# Antibody variants against a MarR family regulator

The target is a MarR family winged helix-turn-helix transcriptional regulator from Desulfuromonadales.

Target sequence: MEKIERLEHLYPELLGRMGRLRALVHEGIDLTYNQYKTLLTIAASGRCSLGDLGRELEVAMSSASQMVDRLVAQGLVQRQQDADNRRQVIIRLTPRGQALIGELRRGILARYRKLLKALDPAEQEELVTAFESIARILGKVT

Starting antibody Fv: VH: QVQLVQSGAEVKKPGASVKVSCKAFGYTFTVFYIHWVRQAPGQGLEWVGWIDPENGKTNYAQKFQGRVTMTRDTSISTAYMELSRLRSDDTAVYYCARAIILNTPPSIWGQGTMVTVSS VL: DIQMTQSPSSVSASVGDRVTIACRASESIGNDLNWYQQRPGKAPQLLIYAASTLRSGVPSRFSGSGSGTDFTLTINSLQPEDFATYYCQQNHGDRLTFGGGTKLEIK

Modelled complex:
């Protein structure tokens, strides 16, 4: 109960601060959450199936397929038949898609570097450690 | 800082051509699309077309087919829009704007270039 | 090309008022609808994309809604800086079109 009460008190303030941080870091990335997450999911997996994408985005297969079709039409992703499972289609970034993701990541990293300059080295390490702990712990319950 | 800087104002006679430039700063020029949008005095925004700086592919609004040419020079990170056979109703501010991909909005805009066509 | 019809063409309002601007597409565009604000003599500024997503840094008094063919921009509790012209714009395919604009003037 004491831990739950502390989290309840902290949570609204943390959400506000995290929202502000996201806005500062993603300035100029005018993609919807689903557009950005789609590209990141494909980029992170060398063998991203349409089913994997549907699960990650929590959308129906038909919706995931439509998202992919638009990205294929723009030359950012391509569909391939899985050499190990011919009933499965793998979705990969094209070289153009890889360049796009690289540019977006570079912009985000530049913004992080600017924000971290306001912190001394000990604070920078503390922040990174805190995010690592949050990611690990929340991974158990999500 | 990401920005687009356009060439200066132009005054032209009917029948002439104009070429407006748009120089990109602060990002890899070839990765993102460049749109051209115009606005006649007191009027709304009108899309002219886009160019893909990576390969030079273009798409023009039907109204401008045959009169507009969009090009780029990747060595100086600059896009161009040339409009020929100018008429008085081509008098407008011409903007360039960057979009991340085609189904995202043009979101980084140049300052605009006034083109005046008068007899 | 997809036609975008915007209404009203102008509206007069006071600081603190709530204003609603409508935009209609000639065919379904899903949520591929964006809203821009333009002050006199300035380039347009993106406010909202994908029908309802506020761009980073845009005040929460702005909101967008709709899908398919009918879309709405709402400004709650108008501020002096909100008096400008507003445009909707679609990017459903690879060719863009803008609405005719709505001029928001101080009463």

The site combines a target loop, Glu27 to Thr32, with helical surfaces around Arg70 and Gln74 and from Arg96 to Arg106. Nothing here is measured: all structures and effects on binding are a model's predictions.

Numbering is sequential along each chain. Binder residues are marked VH or VL, and unmarked residues belong to the target. Each mutant is made from, and compared with, the best design so far, called the reference.

## VH Glu54Tyr

VH Glu54, in CDR-H2, lies against target Arg96 and forms a salt bridge with it. What happens when tyrosine takes its place?

Result: The mutant ranks better and becomes the reference. Tyrosine loses the salt bridge but stays against Arg96. An aromatic face may suit this arginine better than another negative charge alongside VH Asp52.

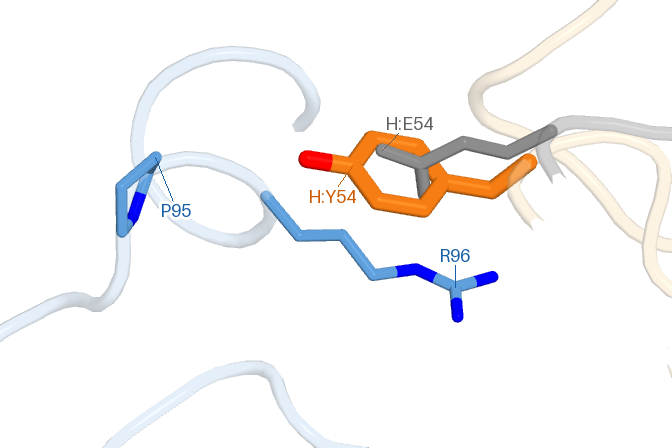
VH Glu54Tyr, with the old side chain in gray, the new one in orange, and target Pro95 and Arg96 in blue. These views use one predicted model apiece and draw its polar contacts as dashes; a bond that most other predictions lack is treated as absent in the text.

## VH Asn103Thr

In CDR-H3, VH Asn103 touches target Arg70 and hydrogen-bonds to Gln74. How does threonine compare?

Result: It ranks worse and is dropped. Threonine keeps both interactions and adds a hydrogen bond to Gln35, so the contacts do not explain the loss.

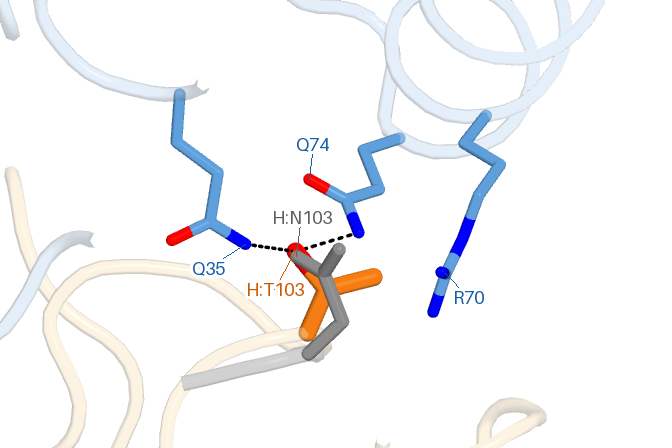
VH Asn103Thr with target Gln35, Arg70 and Gln74.

## VH Ile101Asn

VH Ile101, also in CDR-H3, rests against target Leu31 and Leu76. What does a polar residue of similar size do here?

Result: The edit is predicted to be harmful and is not kept. Asparagine meets Gln74 instead of the leucines, and VH Val31 loses contact with Glu103. An amide is probably a poor partner for this hydrophobic patch.

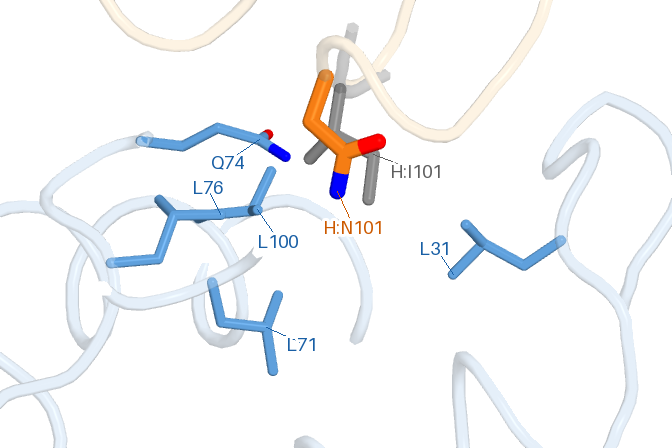
VH Ile101Asn among target Leu31, Leu71, Gln74, Leu76 and Leu100.

## VH Val31Leu

In the reference, VH Val31 of CDR-H1 contacts target Ala99 and Glu103. What follows from lengthening it to leucine?

Result: This edit is predicted to be helpful and joins VH Tyr54 in the reference. Leucine keeps those contacts and also reaches Leu100, while VH Asn103 gains a backbone hydrogen bond to Gln35. The longer side chain likely covers the helix's nonpolar surface more fully.

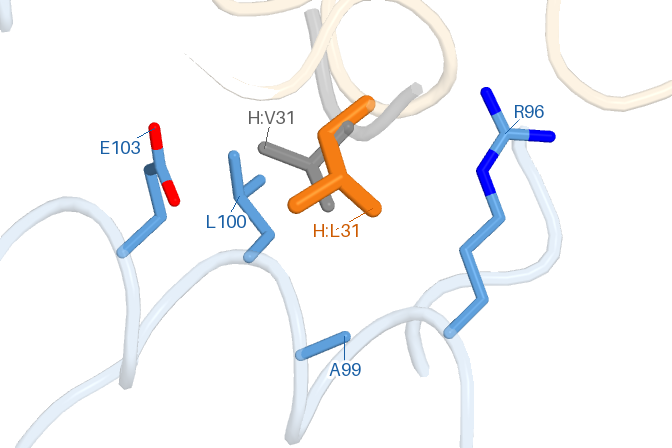
VH Val31Leu beside target Arg96, Ala99, Leu100 and Glu103.

## VH Tyr54Trp

VH Tyr54 sits against target Arg96. Does the larger ring system of tryptophan make a difference?

Result: The swap is predicted to be harmless but no gain, so tyrosine stays. Tryptophan also lies against Arg96, and VL Ser56 picks up a contact with Glu27. Either aromatic side chain seems to serve the arginine.

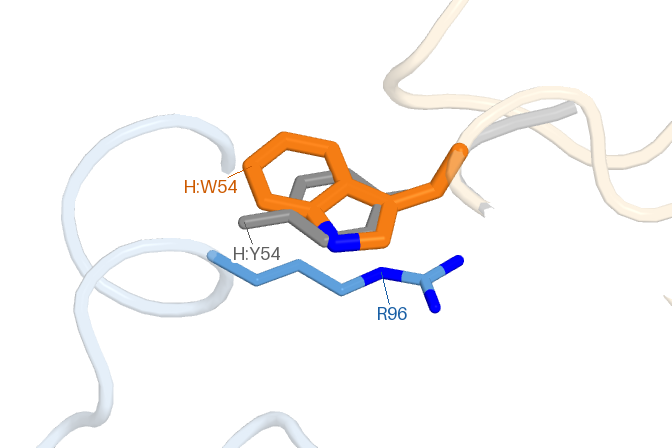
VH Tyr54Trp next to target Arg96.

## VL Arg55Asn

VL Arg55, in CDR-L2, contacts target Asp30 and makes a salt bridge to it. How does a shorter, neutral asparagine fare?

Result: The mutant ranks about the same, and the reference is unchanged. Asparagine only grazes Asp30. VH Ser107 loses its packing against Asp30, and VL Tyr49 its packing and hydrogen bond with target Leu31. New contacts from VH Pro105 to Asp30 and VL Ser56 to Glu27 may compensate, or the salt bridge may be worth little.

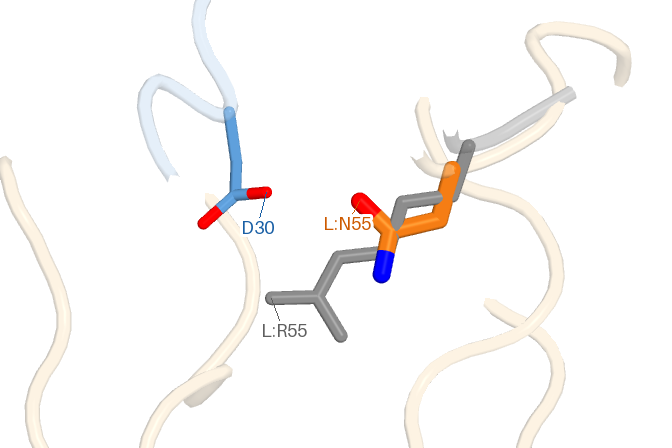
VL Arg55Asn with target Asp30.

## VL His92Tyr

VL His92, in CDR-L3, makes a backbone hydrogen bond to target Arg70. What is the effect of tyrosine here?

Result: The edit is predicted to be harmless, ranking level with the reference, and is not adopted. Tyrosine has only a faint contact with Arg70, which suggests that the hydrogen bond is not essential.

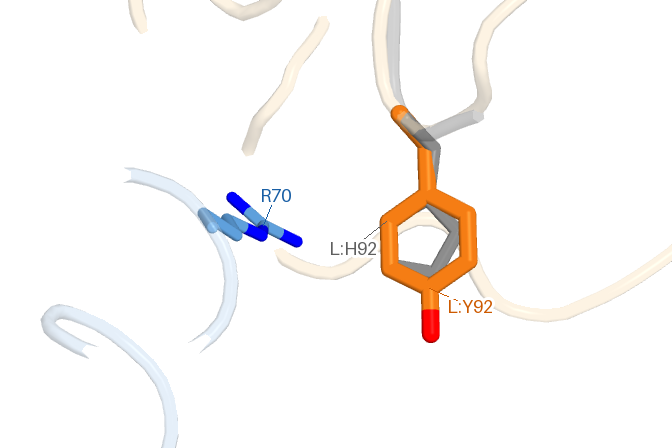
VL His92Tyr near target Arg70.

## VL Ala50Leu

VL Ala50, in CDR-L2, scarcely reaches target Thr32. What happens with a bulkier leucine?

Result: The mutant ranks worse, so alanine remains. Leucine does settle against Thr32, and VL Ser56 meets Glu27. However, VH Asn103 loses its backbone hydrogen bond to Gln35 and its contact with Arg70, and VL Tyr49 loses its hydrogen bond to the target Leu31 backbone. The added bulk may nudge neighboring contacts out of place.

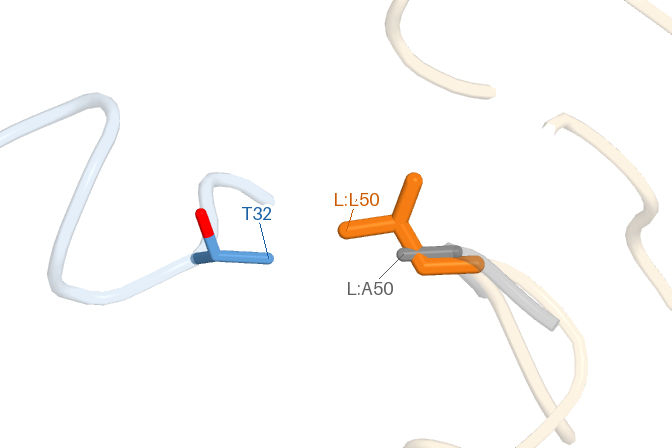
VL Ala50Leu beside target Thr32.

## VH Phe32Val

VH Phe32, in CDR-H1, lies across target Leu100, Glu103 and Leu104. How does a smaller hydrophobic residue compare?

Result: Valine is predicted to be harmful and is discarded. It makes no lasting contact with the target. VL Leu46 also stops packing against Asp30, as does VL Tyr49 against target Leu31. Valine is probably too short to span the surface that the ring covers.

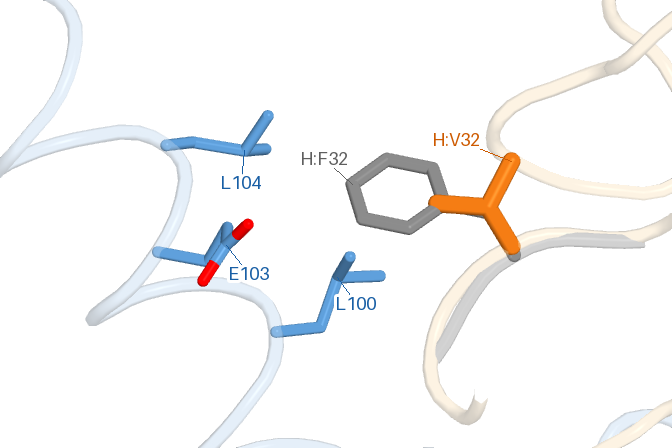
VH Phe32Val with target Leu100, Glu103 and Leu104.

## VH Ile34Met

VH Ile34 belongs to CDR-H1 and has no consistent contact with the target. What does methionine change?

Result: The ranking is about the same, and isoleucine is retained. Methionine does not engage the target either, so this conservative swap likely leaves the interface alone.

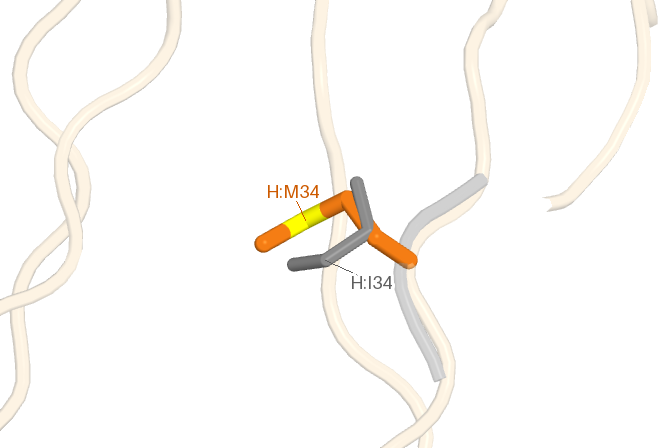
VH Ile34Met, with no target residue close enough to be drawn.

## VH Tyr33Asn

VH Tyr33, in CDR-H1, only brushes target Gln74 and Arg96. What comes of replacing it with asparagine?

Result: This mutant ranks worse and is set aside. Asparagine just skims Arg96. Although VH Ile101 gains a contact with Gln74, backbone hydrogen bonds disappear between VH Leu102 and Gln74, VH Asn103 and Gln35, and VL His92 and Arg70. The ring may brace the binding loops despite making little direct contact.

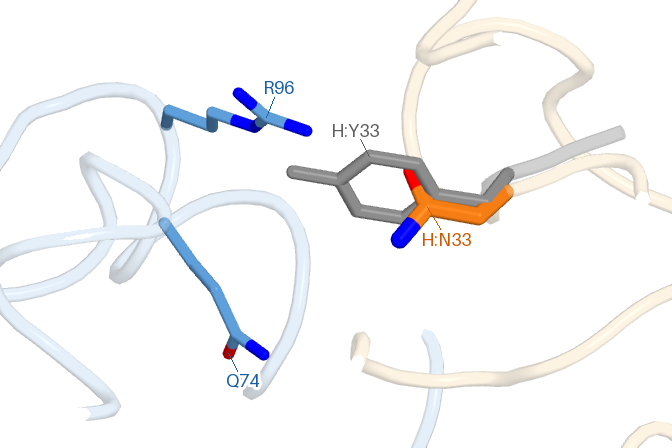
VH Tyr33Asn near target Gln74 and Arg96.

## VH Pro105Lys

VH Pro105, in CDR-H3, lightly touches target Asp30. How does a positively charged lysine fare near this acid?

Result: It ranks far worse, and proline stays. The model cannot place the antibody reliably, so no new contacts can be read. Proline may hold the loop in shape, or there may be no room for lysine.

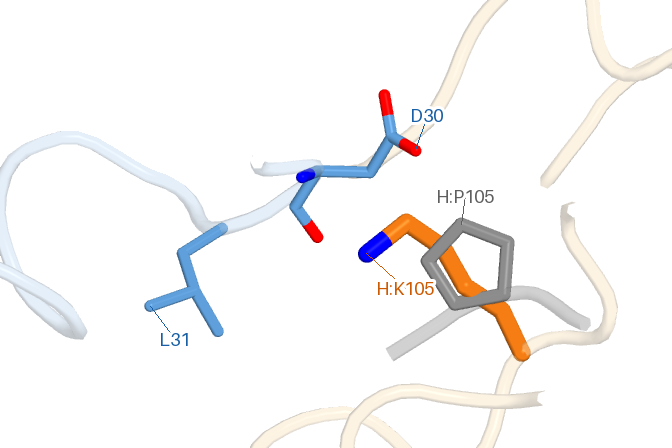
VH Pro105Lys laid onto the reference pose, with target Asp30 and Leu31.

## VL Ser56Arg

VL Ser56, in CDR-L2, makes marginal contact with target Ala23 and Glu27. What does arginine do here?

Result: The edit is predicted to be harmful and is left out. Arginine lies against Glu27 without forming a salt bridge, while VH Ile100 loses contact with target Leu100 and VL Leu46 with Asp30. Accommodating the long side chain may cost more useful packing elsewhere.

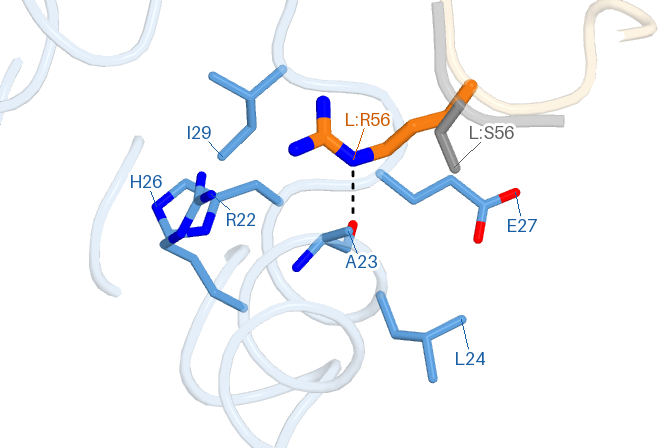
VL Ser56Arg with target Arg22, Ala23, Leu24, His26, Glu27 and Ile29.

## VH Leu31Asp

VH Leu31 rests on target Ala99, Leu100 and Glu103. What happens when it becomes aspartate?

Result: The change is predicted to be very harmful, and leucine is kept. No dependable binding arrangement emerges. A likely cause is that aspartate removes hydrophobic contact and brings a negative charge close to Glu103.

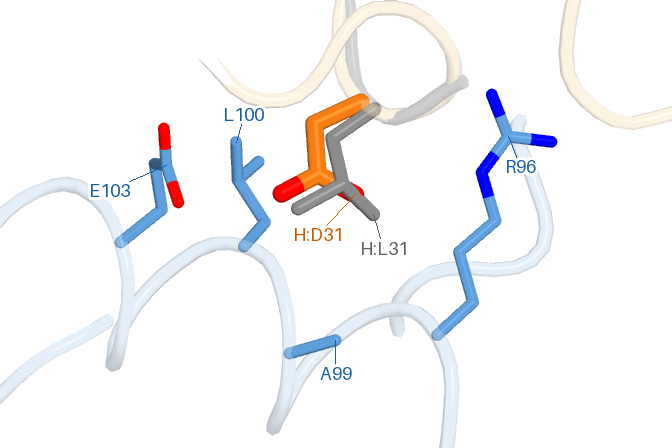
VH Leu31Asp laid onto the reference pose, with target Arg96, Ala99, Leu100 and Glu103.

## VH Thr104Ser

VH Thr104, in CDR-H3, sits against target Leu31. What follows when serine keeps the hydroxyl but drops the methyl group?

Result: The mutant ranks better and becomes the reference. Serine itself only grazes target Asp30 and Leu31, but contacts form from VH Ile101 to Gln35, VH Pro105 to Asp30, and VL Ser56 to Glu27. The smaller residue may let the loop settle closer.

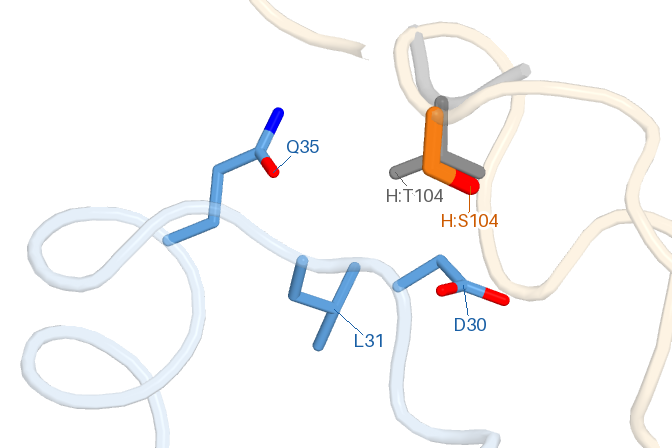
VH Thr104Ser with target Asp30, Leu31 and Gln35.

## VH Val31Leu, Glu54Tyr and Thr104Ser together

The best design overall carries these three edits. It ranks far better than the start, and its interface is predicted with confidence.

Final sequence: VH: QVQLVQSGAEVKKPGASVKVSCKAFGYTFTLFYIHWVRQAPGQGLEWVGWIDPYNGKTNYAQKFQGRVTMTRDTSISTAYMELSRLRSDDTAVYYCARAIILNSPPSIWGQGTMVTVSS VL: DIQMTQSPSSVSASVGDRVTIACRASESIGNDLNWYQQRPGKAPQLLIYAASTLRSGVPSRFSGSGSGTDFTLTINSLQPEDFATYYCQQNHGDRLTFGGGTKLEIK

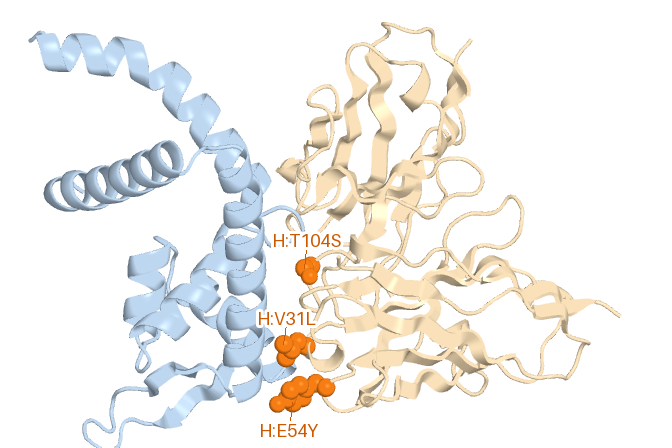
The whole final complex, with the target in pale blue, the binder in pale orange, and side chains that differ from the start as orange spheres.

## What this target wants from a binder

The predictions favor hydrophobic side chains with enough reach to cover the target's leucines. VH Leu31 and VH Phe32 lie along the helix around Leu100, while VH Ile100 and VH Ile101 meet target Leu31. At VH position 54, tyrosine or tryptophan is favored over glutamate as a partner for Arg96.

Polar contacts accompany this packing: VH Thr28 with Glu103, VH Asp52 with Arg96, VH Ser107 with Asp30, and VL Asp32 with Arg70. No mutant tests these positions directly, and the tolerated loss of the VL Arg55 salt bridge cautions against assuming that each is needed.

In CDR-H3, the predictions favor VH Asn103, a small VH Ser104 and VH Pro105, with the VH Tyr33 ring retained in CDR-H1. They argue against aspartate at VH 31, asparagine at VH 101, lysine at VH 105, shrinking VH Phe32, and bulky replacements at VL 50 or VL 56. A new contact has to be weighed against those it disturbs elsewhere.